The target is a DUF982 domain-containing protein from Phyllobacteriaceae, and the starting design is a 94-residue minibinder. Every structure and outcome here is computed, with no affinity measured.

Target sequence: MNRGYFSPPVTVALLIDRVGVYRNVLSAEEAARLLVGYWPKKGRAKRFAAMRACLEVGEGRADAKVARAAFIAAVHEAEIYVKD

Starting design: SRPRRGIFDLLRVVLRLAAEEAEALLAALPLSEEEREEEALEILDELQKRFARLSKKGIENEEEYSEEDFEEIVRNAEEIVRRKREERARRAAQ

Computed backbone of the complex, before any changes:
């Protein structure tokens, strides 16, 4: 499948077990892992849109730019710090 | 002997299951796009609670789930959907 490399990468700061951790997200595949595994509590519509966009990129139906934009929108909605 | 499964395989399963449930419900009672999206997120939240190790893999950016882990995830996701469908059917019968 297509990993969907981001250009440029997106750097985000996440709170994991109450510890701040930054990640340099290089692709739609990496974004998908964060969206699934370590996203803030439910009720976030842009989280869903980003997950769908990442899957479409992984399946070759969308450009990585689409997932990157959707991921950044989800990051902003979740009030996650992004350095970009 | 199958390749190990990745995060896109997990997303495909979850999104398909949520869409199938929403389609069934739309035949009897329409759901908004927002309601279908919330159900997909509820499946993910339940899976995350059952499988804390999967959350750690997401943080560590690991690309693969073992076949055993993936099969367990799928079984649990299907159980969650089946349970929700049964609850809706019971409520509709009242």
């Amino acid at each position: 499948m297509n990993r969907g490399y981001f250009s440029p990468p997106v750097t985000v700061a996440l709170l994991i077990d109450r510890v701040g951790v930054y990640r340099n997200v290089l692709s739609a595949e990496e974004a998908a892992r964060l969206l699934v595994g370590y996203w803030p509590k439910k009720g976030r519509a842009k989280r869903f849109a980003a997950m769908r966009a990442c899957l479409e990129v992984g399946e070759g139906r969308a450009d990585a730019k689409v997932a990157r934009a959707a991921f950044i929108a989800a990051v902003h909605e979740a009030e996650i710090y992004v350095k970009d | 002997s199958r390749p190990r499964r990745g995060i896109f395989d997990l997303l495909r399963v979850v999104l398909r299951l949520a869409a199938e449930e929403a389609e069934a419900l739309l035949a009897a009672l329409p759901l908004s796009e927002e309601e279908r999206e919330e159900e997909a997120l509820e499946i993910l939240d339940e899976l995350q609670k059952r499988f804390a190790r999967l959350s750690k893999k997401g943080i560590e950016n690991e690309e693969e789930y073992s076949e055993e882990d993936f099969e367990e995830i799928v079984r649990n996701a299907e159980e969650i959907v089946r349970r929700k469908r049964e609850e809706r059917a019971r409520r509709a019968a009242q």

The binder rests on a mostly helical face of the target. On helix 1, Ile7, Phe8, Leu11 and Leu15 cover a hydrophobic patch that includes target Val36, Phe48, Met51 and Leu55, while Arg12 pairs with target Glu59. Helix 2 runs past target Arg44, Arg47 and Phe48, and its Gln48 hydrogen-bonds to the backbone of target Val36. Ile59, in the following loop, meets target Tyr38.

Swaps always name binder residues. Each mutant is built on the running best, initially the starting design, and compared with it.

## Mutant 1

Arg12Leu + Gly58Ala replaces a helix 1 arginine that contacts target Leu55 and Glu59, and a loop glycine that grazes target Arg33. Predicted binding is greatly reduced, and no reliable pose emerges. Leucine cannot keep the salt bridge, and alanine may restrict the loop.

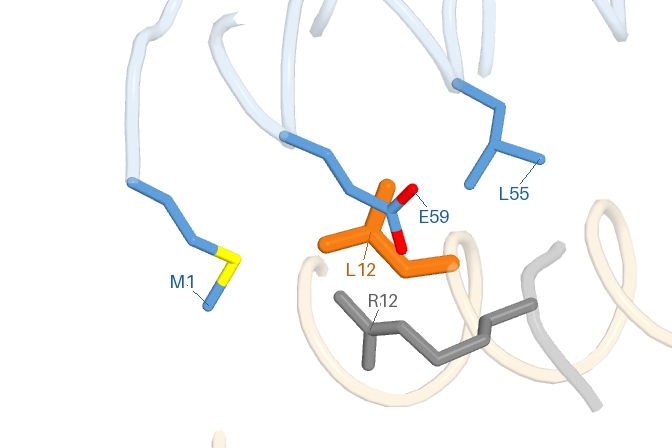
Arg12Leu near target Met1, Leu55 and Glu59, with the old side chain gray, the new one orange and target residues blue. Here and below, any dashes link polar atoms that lie close in one sampled model; only those that persist from model to model count as bonds in the text.

## Mutant 2

In Phe8Leu + Leu10Met + Glu63Pro, the outgoing helix 1 ring sits among target Met1, Ala28, Cys54 and Leu55. Binder Leu10 and loop Glu63 only brush target Val36 and Arg33, respectively. The swaps sharply reduce predicted binding, leaving the placement uncertain. Leucine may underfill the ring's site, though proline could also distort the loop.

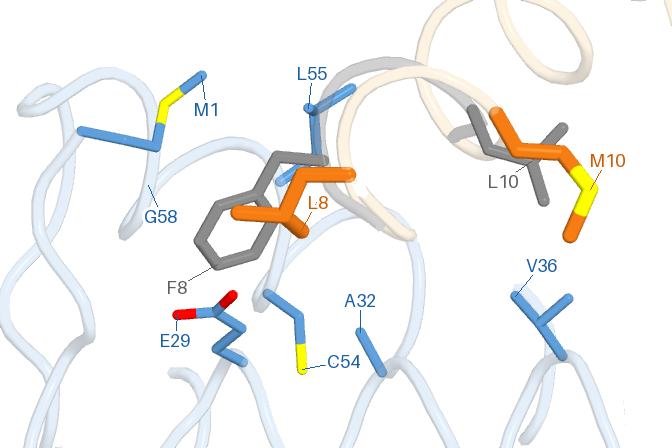
Phe8Leu + Leu10Met with target Met1, Val36, Cys54 and Leu55.

## Mutant 3

Glu37Gln + Asp45Ile + Lys56Arg alters helix 2, where Glu37 touches target Phe48 and Asp45 pairs with target Arg47, and a loop lysine skimming target Tyr38. Predicted binding is reduced. Arg56 gains a salt bridge to target Asp17 and leans on target Tyr38, but this may not repay the bridge lost at position 45.

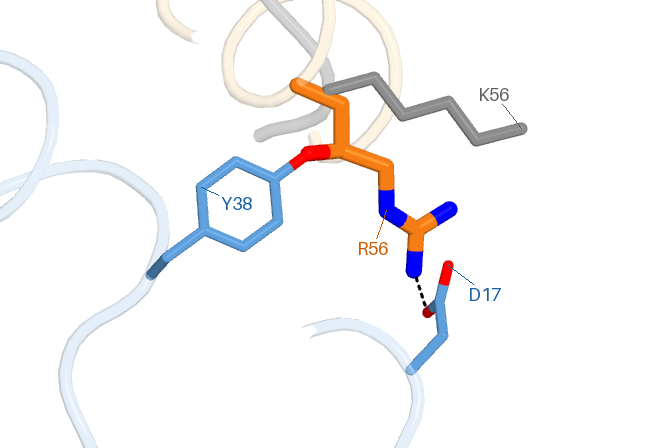
Lys56Arg beside target Asp17 and Tyr38.

## Mutant 4

Before Ala40Ile + Arg50Glu + Ile59Leu, Ala40 on helix 2 touches target Phe48, Arg50 has no lasting target contact, and loop Ile59 meets target Tyr38. Predicted binding improves, making this the running best.

Ile40 stays against target Phe48, Glu50 remains off the interface, and Leu59 reaches target Arg23 and Leu34 as well as Tyr38. Leucine's different branching may fit this site better, although no swap is tested alone.

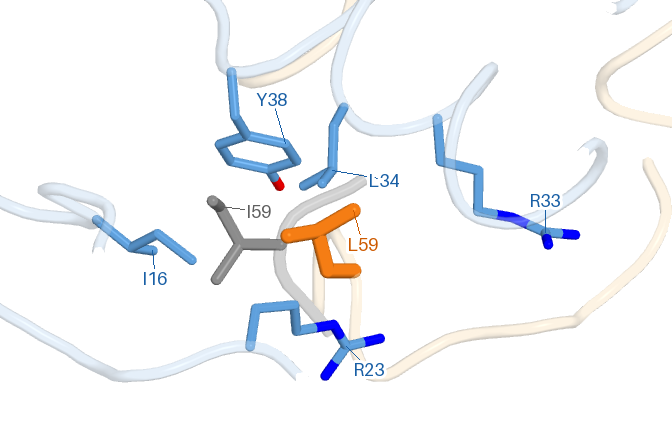
Ile59Leu among target Arg23, Leu34 and Tyr38.

## Mutant 5

Leu44Ala + Phe51His + Leu59Arg removes that loop leucine and alters helix 2, where Leu44 lies against target Arg47 and Phe48, and Phe51 against target Val36. The result is a large reduction in predicted binding. Ala44 and His51 make only glancing contact, and Arg59 finds no stable partner. Lost hydrophobic packing probably outweighs new polar bonds to target Arg44.

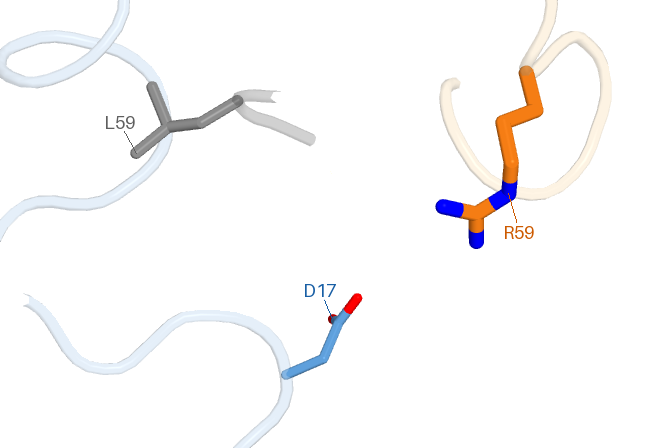
Leu59Arg near target Asp17, with the old binder overlaid on the new pose.

## Mutant 6

Leu15Phe + Gln48His + Leu59Tyr changes the same loop site and both contacting helices. Leu15 touches target Met51, Arg52 and Leu55, while Gln48 now hydrogen-bonds to target Arg47 and the backbone of target Tyr38 and Trp39. Predicted binding is reduced.

Phe15 adds contact with target Phe48, but Tyr59 disengages and His48 bonds only to the backbone of target Val36. Histidine probably cannot reproduce the geometry of glutamine's amide.

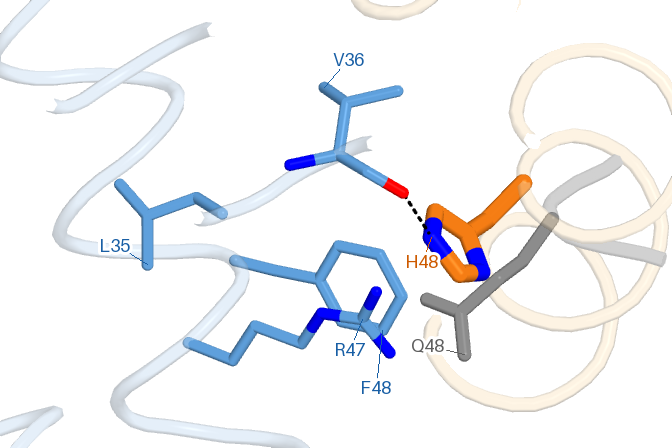
Gln48His near target Val36 and Arg47, with the old binder overlaid on the new pose.

## Mutant 7

Leu11Gln + Ile40Leu + Leu44Arg affects helix 1 where it covers target Met51, Cys54 and Leu55, and helix 2 around target Phe48. Predicted binding is strongly reduced. The binder adopts a different pose, with none of the new residues steadily engaged. Polar and charged groups likely suit this greasy surface poorly.

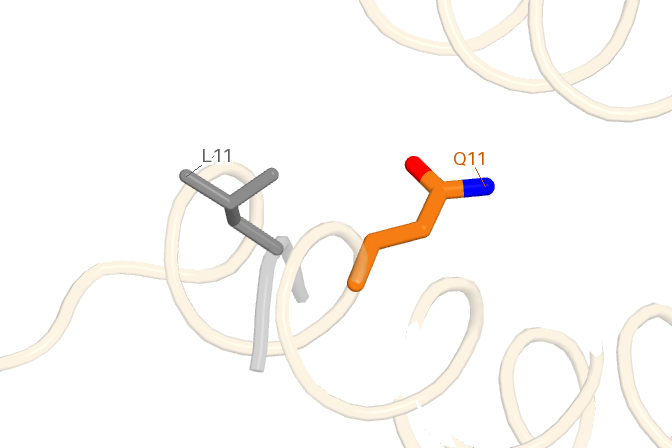
Leu11Gln with the old binder overlaid on the new pose and no target residue near enough to draw.

## Mutant 8

Leu11Ala + Ala18Met redistributes bulk along helix 1, where Leu11 contacts target Met51, Cys54 and Leu55, and Ala18 contacts target Phe48. The pair improves predicted binding and is carried forward.

Ala11 makes little contact, and Met18 rests on target Phe48. Binder Phe8, Leu10 and Val14 gain packing against target Ala32, Val36 and Met51, respectively, though Leu15 leaves target Leu55 and Ile40 leaves target Phe48. The redistribution may let the helix settle more snugly.

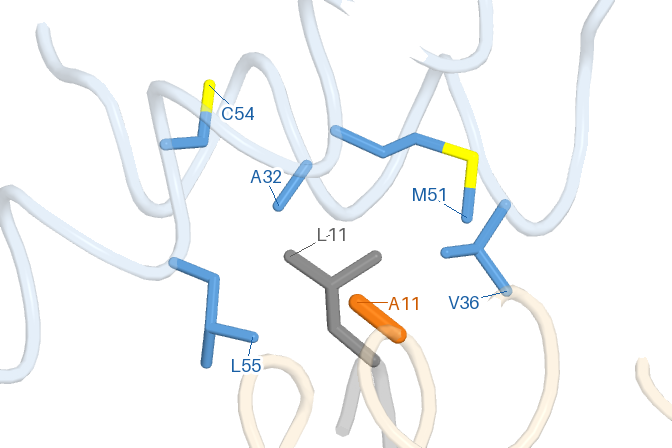
Leu11Ala facing target Val36, Met51, Cys54 and Leu55.

## Mutant 9

Glu42Ser + Glu63Val replaces a helix 2 glutamate paired with target Lys41 and a loop glutamate grazing target Arg33. Predicted binding is essentially unchanged, so the running best stays. Ser42 loses the salt bridge and Val63 remains peripheral, suggesting that neither glutamate contributes much.

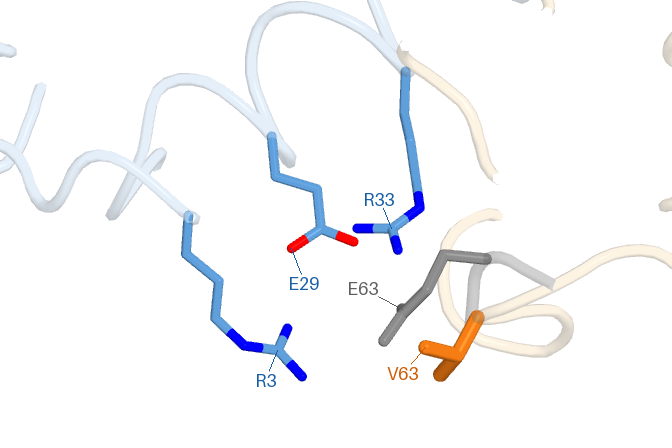
Glu63Val near target Arg3, Glu29 and Arg33.

## Mutant 10

Glu37Gln + Glu42Tyr + Leu44Lys lies wholly on helix 2. Glu37 now pairs with target Arg44 and Glu42 with target Lys41, while Leu44 contacts target Arg47 and Phe48. Predicted binding is greatly reduced, with no dependable pose. Removing acids and adding lysine probably works against this positively charged stretch of the target.

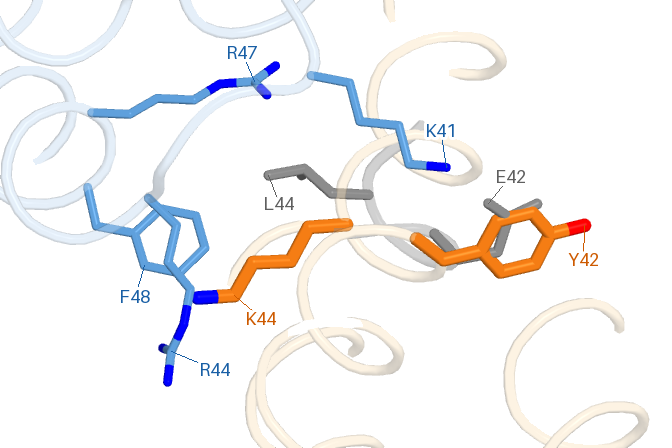
Leu44Lys + Glu42Tyr overlaid on the earlier pose, near target Lys41, Arg44, Arg47 and Phe48.

## Mutant 11

Met18Thr + Ile40Trp + Gln48Leu changes the helix 1 methionine on target Phe48, the helix 2 isoleucine now on target Arg44, and the glutamine bonded to target Tyr38, Trp39 and Arg47. These swaps reduce predicted binding. Thr18 keeps its partner, but Trp40 has no steady one. Leu48 makes only light contact, and its lack of side-chain hydrogen bonds is a likely cost.

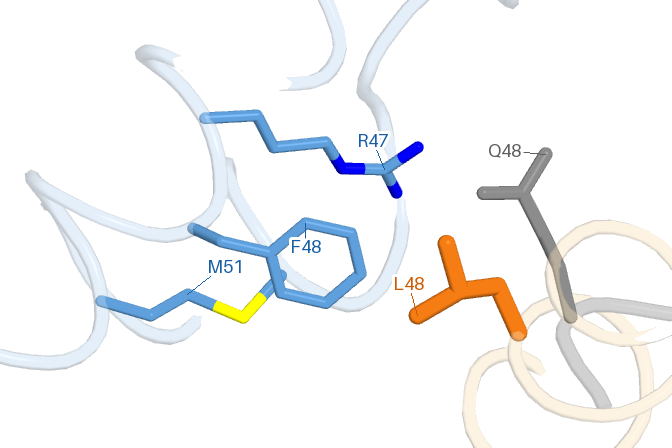
Gln48Leu near target Arg47, Phe48 and Met51, with the old binder overlaid on the new pose.

## Mutant 12

Leu10Ile + Gln48Leu combines the same glutamine swap with a change to the helix 1 leucine on target Val36. Predicted binding is greatly reduced. The pose shifts, with Ile10 still on target Val36 and Leu48 against target Arg47 and Met51. Packing seems a poor substitute for the hydrogen bonds, though the contacts do not explain why this loss exceeds the previous one.

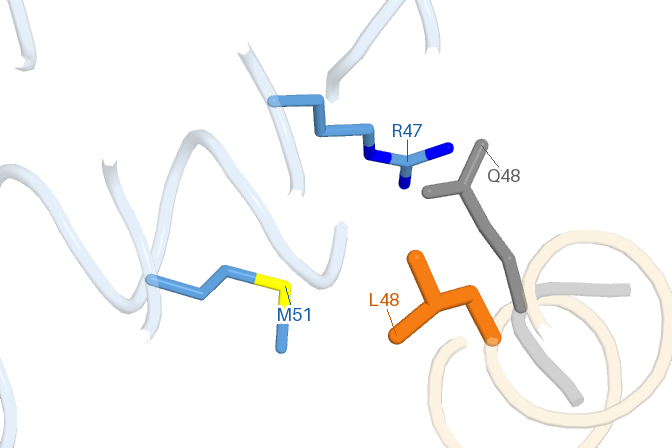
Gln48Leu beside target Arg47 and Met51, with the old binder overlaid on the new pose.

## Mutant 13

With Leu10Glu + Leu41His + Asp45Arg, the outgoing residues touch target Val36 from helix 1, and target Lys41 and Gly43 from helix 2. Predicted binding is sharply reduced, and the binder cannot be placed reliably. Glu10 may bury a charge against valine, while Arg45 may repel target Lys41.

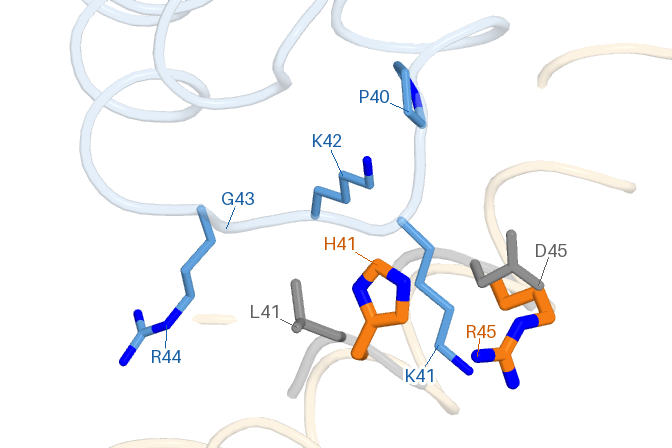
Leu41His + Asp45Arg overlaid on the earlier pose, near target Lys41, Gly43 and Arg44.

## Mutant 14

Arg12Val + Leu15Ile + Glu63Arg replaces the helix 1 partner of target Glu59, the nearby leucine on target Phe48, Met51 and Arg52, and the loop glutamate near target Arg33. A large reduction in predicted binding follows.

The binder shifts, bringing Val12 to target Met1 and Ile15 to target Val36, Met51 and Leu55, with Arg63 unengaged. The lost salt bridge may matter, as may the weaker helix preference of β-branched residues.

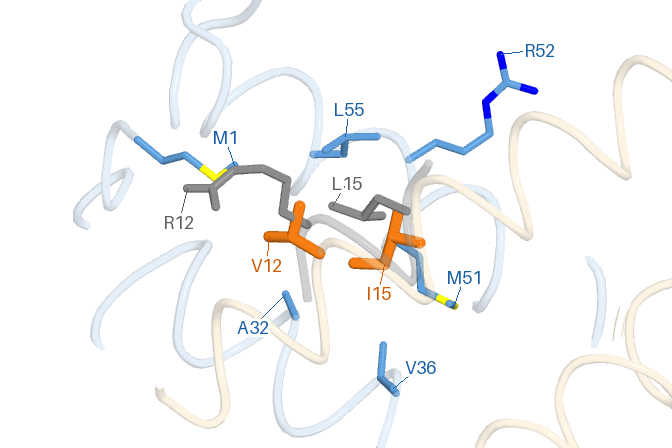
Leu15Ile + Arg12Val near target Met1, Val36, Met51 and Leu55, with the old binder overlaid on the new pose.

## Mutant 15

Ile7Ala + Glu62Asp + Asn76Leu spans three regions. Ile7 on helix 1 contacts target Ala32, Arg33 and Val36, loop Glu62 skims target Glu29 and Arg33, and Asn76 on helix 3 has no regular target contact. Predicted binding is improved, and all three swaps join the running best.

Ala7 retains target Ala32 and Arg33, while Leu76 stays off the interface. Asp62 forms a salt bridge with target Arg3, which may outweigh its closeness to the like-charged target Glu29.

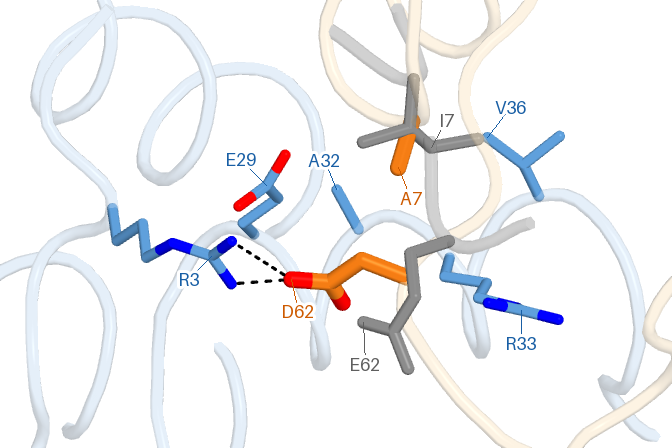
Ile7Ala + Glu62Asp with target Arg3, Glu29, Ala32 and Arg33.

## Mutant 16

Ala7Leu + Arg12Leu + Gln48Glu changes the alanine on target Ala32 and Arg33, the arginine paired with target Glu59, and the hydrogen-bonding glutamine of helix 2. Predicted binding is strongly reduced, and no pose is trustworthy. Beyond the missing salt bridge, one possible cost is that charged glutamate cannot donate a side-chain hydrogen bond as glutamine does.

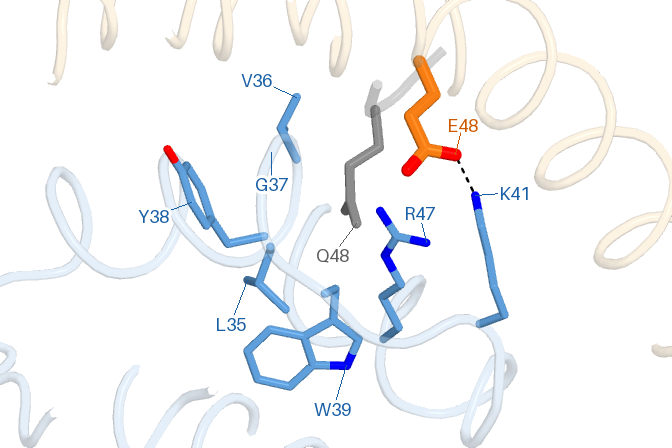
Gln48Glu near target Gly37, Tyr38, Trp39 and Arg47.

## Mutant 17

Ala7Leu + Phe8Asp + Leu59Ile alters that alanine again, the neighboring ring nestled by target Ala28, Ala32, Cys54 and Leu55, and the loop leucine on target Ile16, Arg23 and Tyr38. Together they greatly reduce predicted binding.

In a shifted pose, Leu7 touches target Arg33 and Ile59 loses its backbone hydrogen bond to target Arg23. Asp8 pairs with target Arg33 but sits near target Glu29. Losing the ring's hydrophobic packing is a plausible cause.

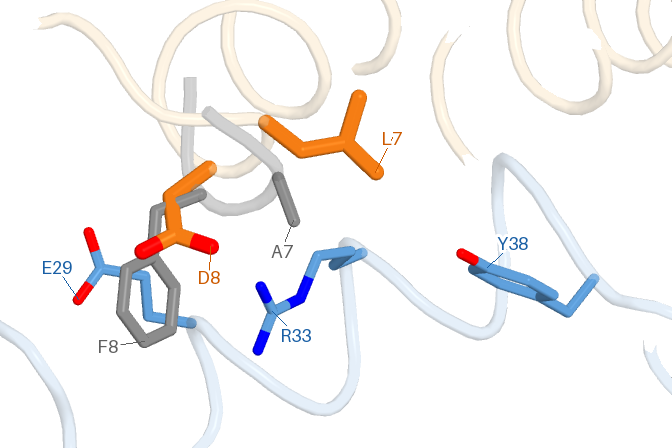
Phe8Asp + Ala7Leu near target Glu29, Arg33 and Tyr38, with the old binder overlaid on the new pose.

## Mutant 18

Leu15Arg + Glu37Ile replaces the helix 1 leucine on target Phe48, Met51 and Arg52, and the helix 2 glutamate paired with target Arg44. Predicted binding is greatly reduced, with no convincing placement. Arg15 may repel target Arg52, and isoleucine cannot maintain the salt bridge.

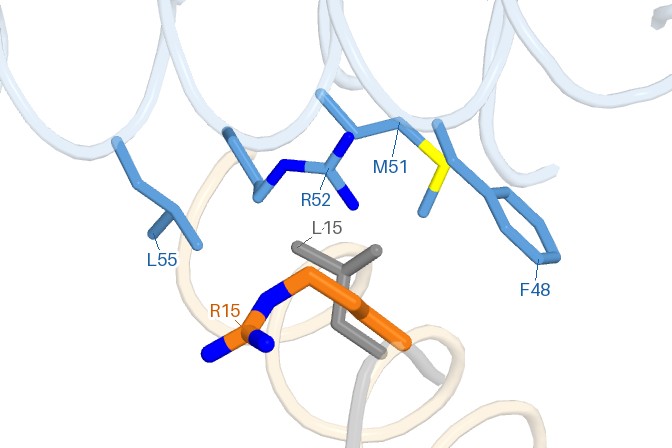
Leu15Arg overlaid on the earlier pose, near target Phe48, Met51, Arg52 and Leu55.

## Mutant 19

Leu15Ala + Asp62Gln shortens the same leucine and neutralizes the loop partner of target Arg3. The swaps sharply reduce predicted binding and leave the pose unresolved. Lost hydrophobic bulk and the missing charge pair may both contribute.

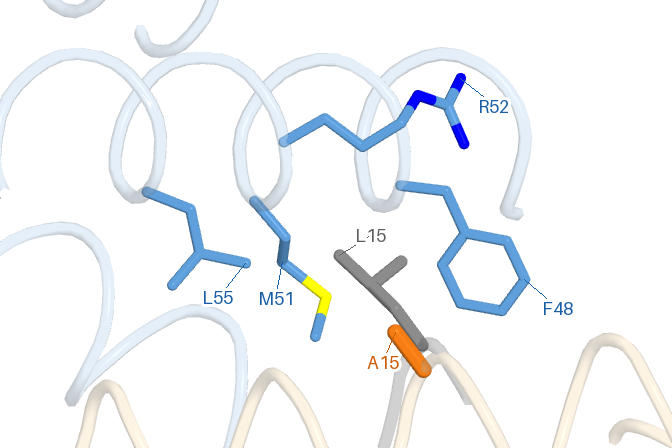
Leu15Ala overlaid on the earlier pose, beside target Phe48, Met51, Arg52 and Leu55.

## The resulting design

Mutant 15 is the overall best, with predicted binding greatly improved over the start and a confidently modelled interface. It carries Ile7Ala + Leu11Ala + Ala18Met + Ala40Ile + Arg50Glu + Ile59Leu + Glu62Asp + Asn76Leu.

Final sequence: SRPRRGAFDLARVVLRLMAEEAEALLAALPLSEEEREEEILEILDELQKEFARLSKKGLENDEEYSEEDFEEIVRLAEEIVRRKREERARRAAQ

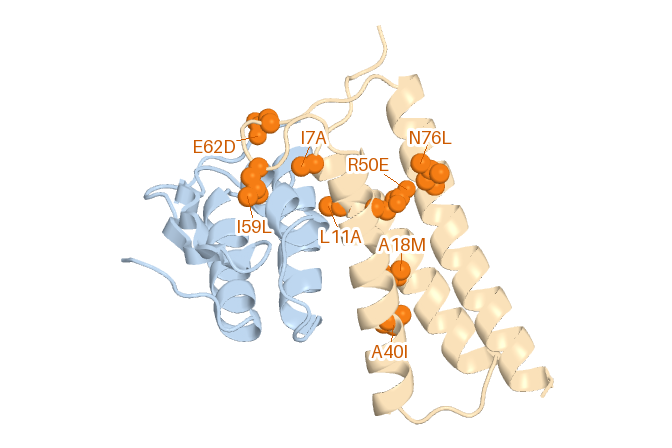
The final complex, with the target pale blue, the binder pale orange and side chains that differ from the start as orange spheres.

## What the target wants

Because every mutant combines swaps, preferences at single positions are inferences. On helix 1, the predictions favor an aromatic Phe8 against target Ala28, Cys54 and Leu55, a leucine at 15 against target Phe48 and Met51, and a positive Arg12 opposite target Glu59. Small alanines fit at 7 and 11, alongside methionine at 18.

On helix 2, they favor hydrophobic Leu44 against target Phe48, and the amide of Gln48 bonded to target Arg47 and the backbone of target Tyr38 and Trp39. Acidic residues complement target Lys41 and Arg44, although binder Glu42 appears dispensable. In the loop, they favor Leu59 against target Ile16, Arg23 and Tyr38, and Asp62 opposite target Arg3.

The predictions argue against shrinking Phe8, replacing Arg12, Leu15 or Gln48, putting charges into the hydrophobic contacts, and facing the target's basic stretch with more positive charge.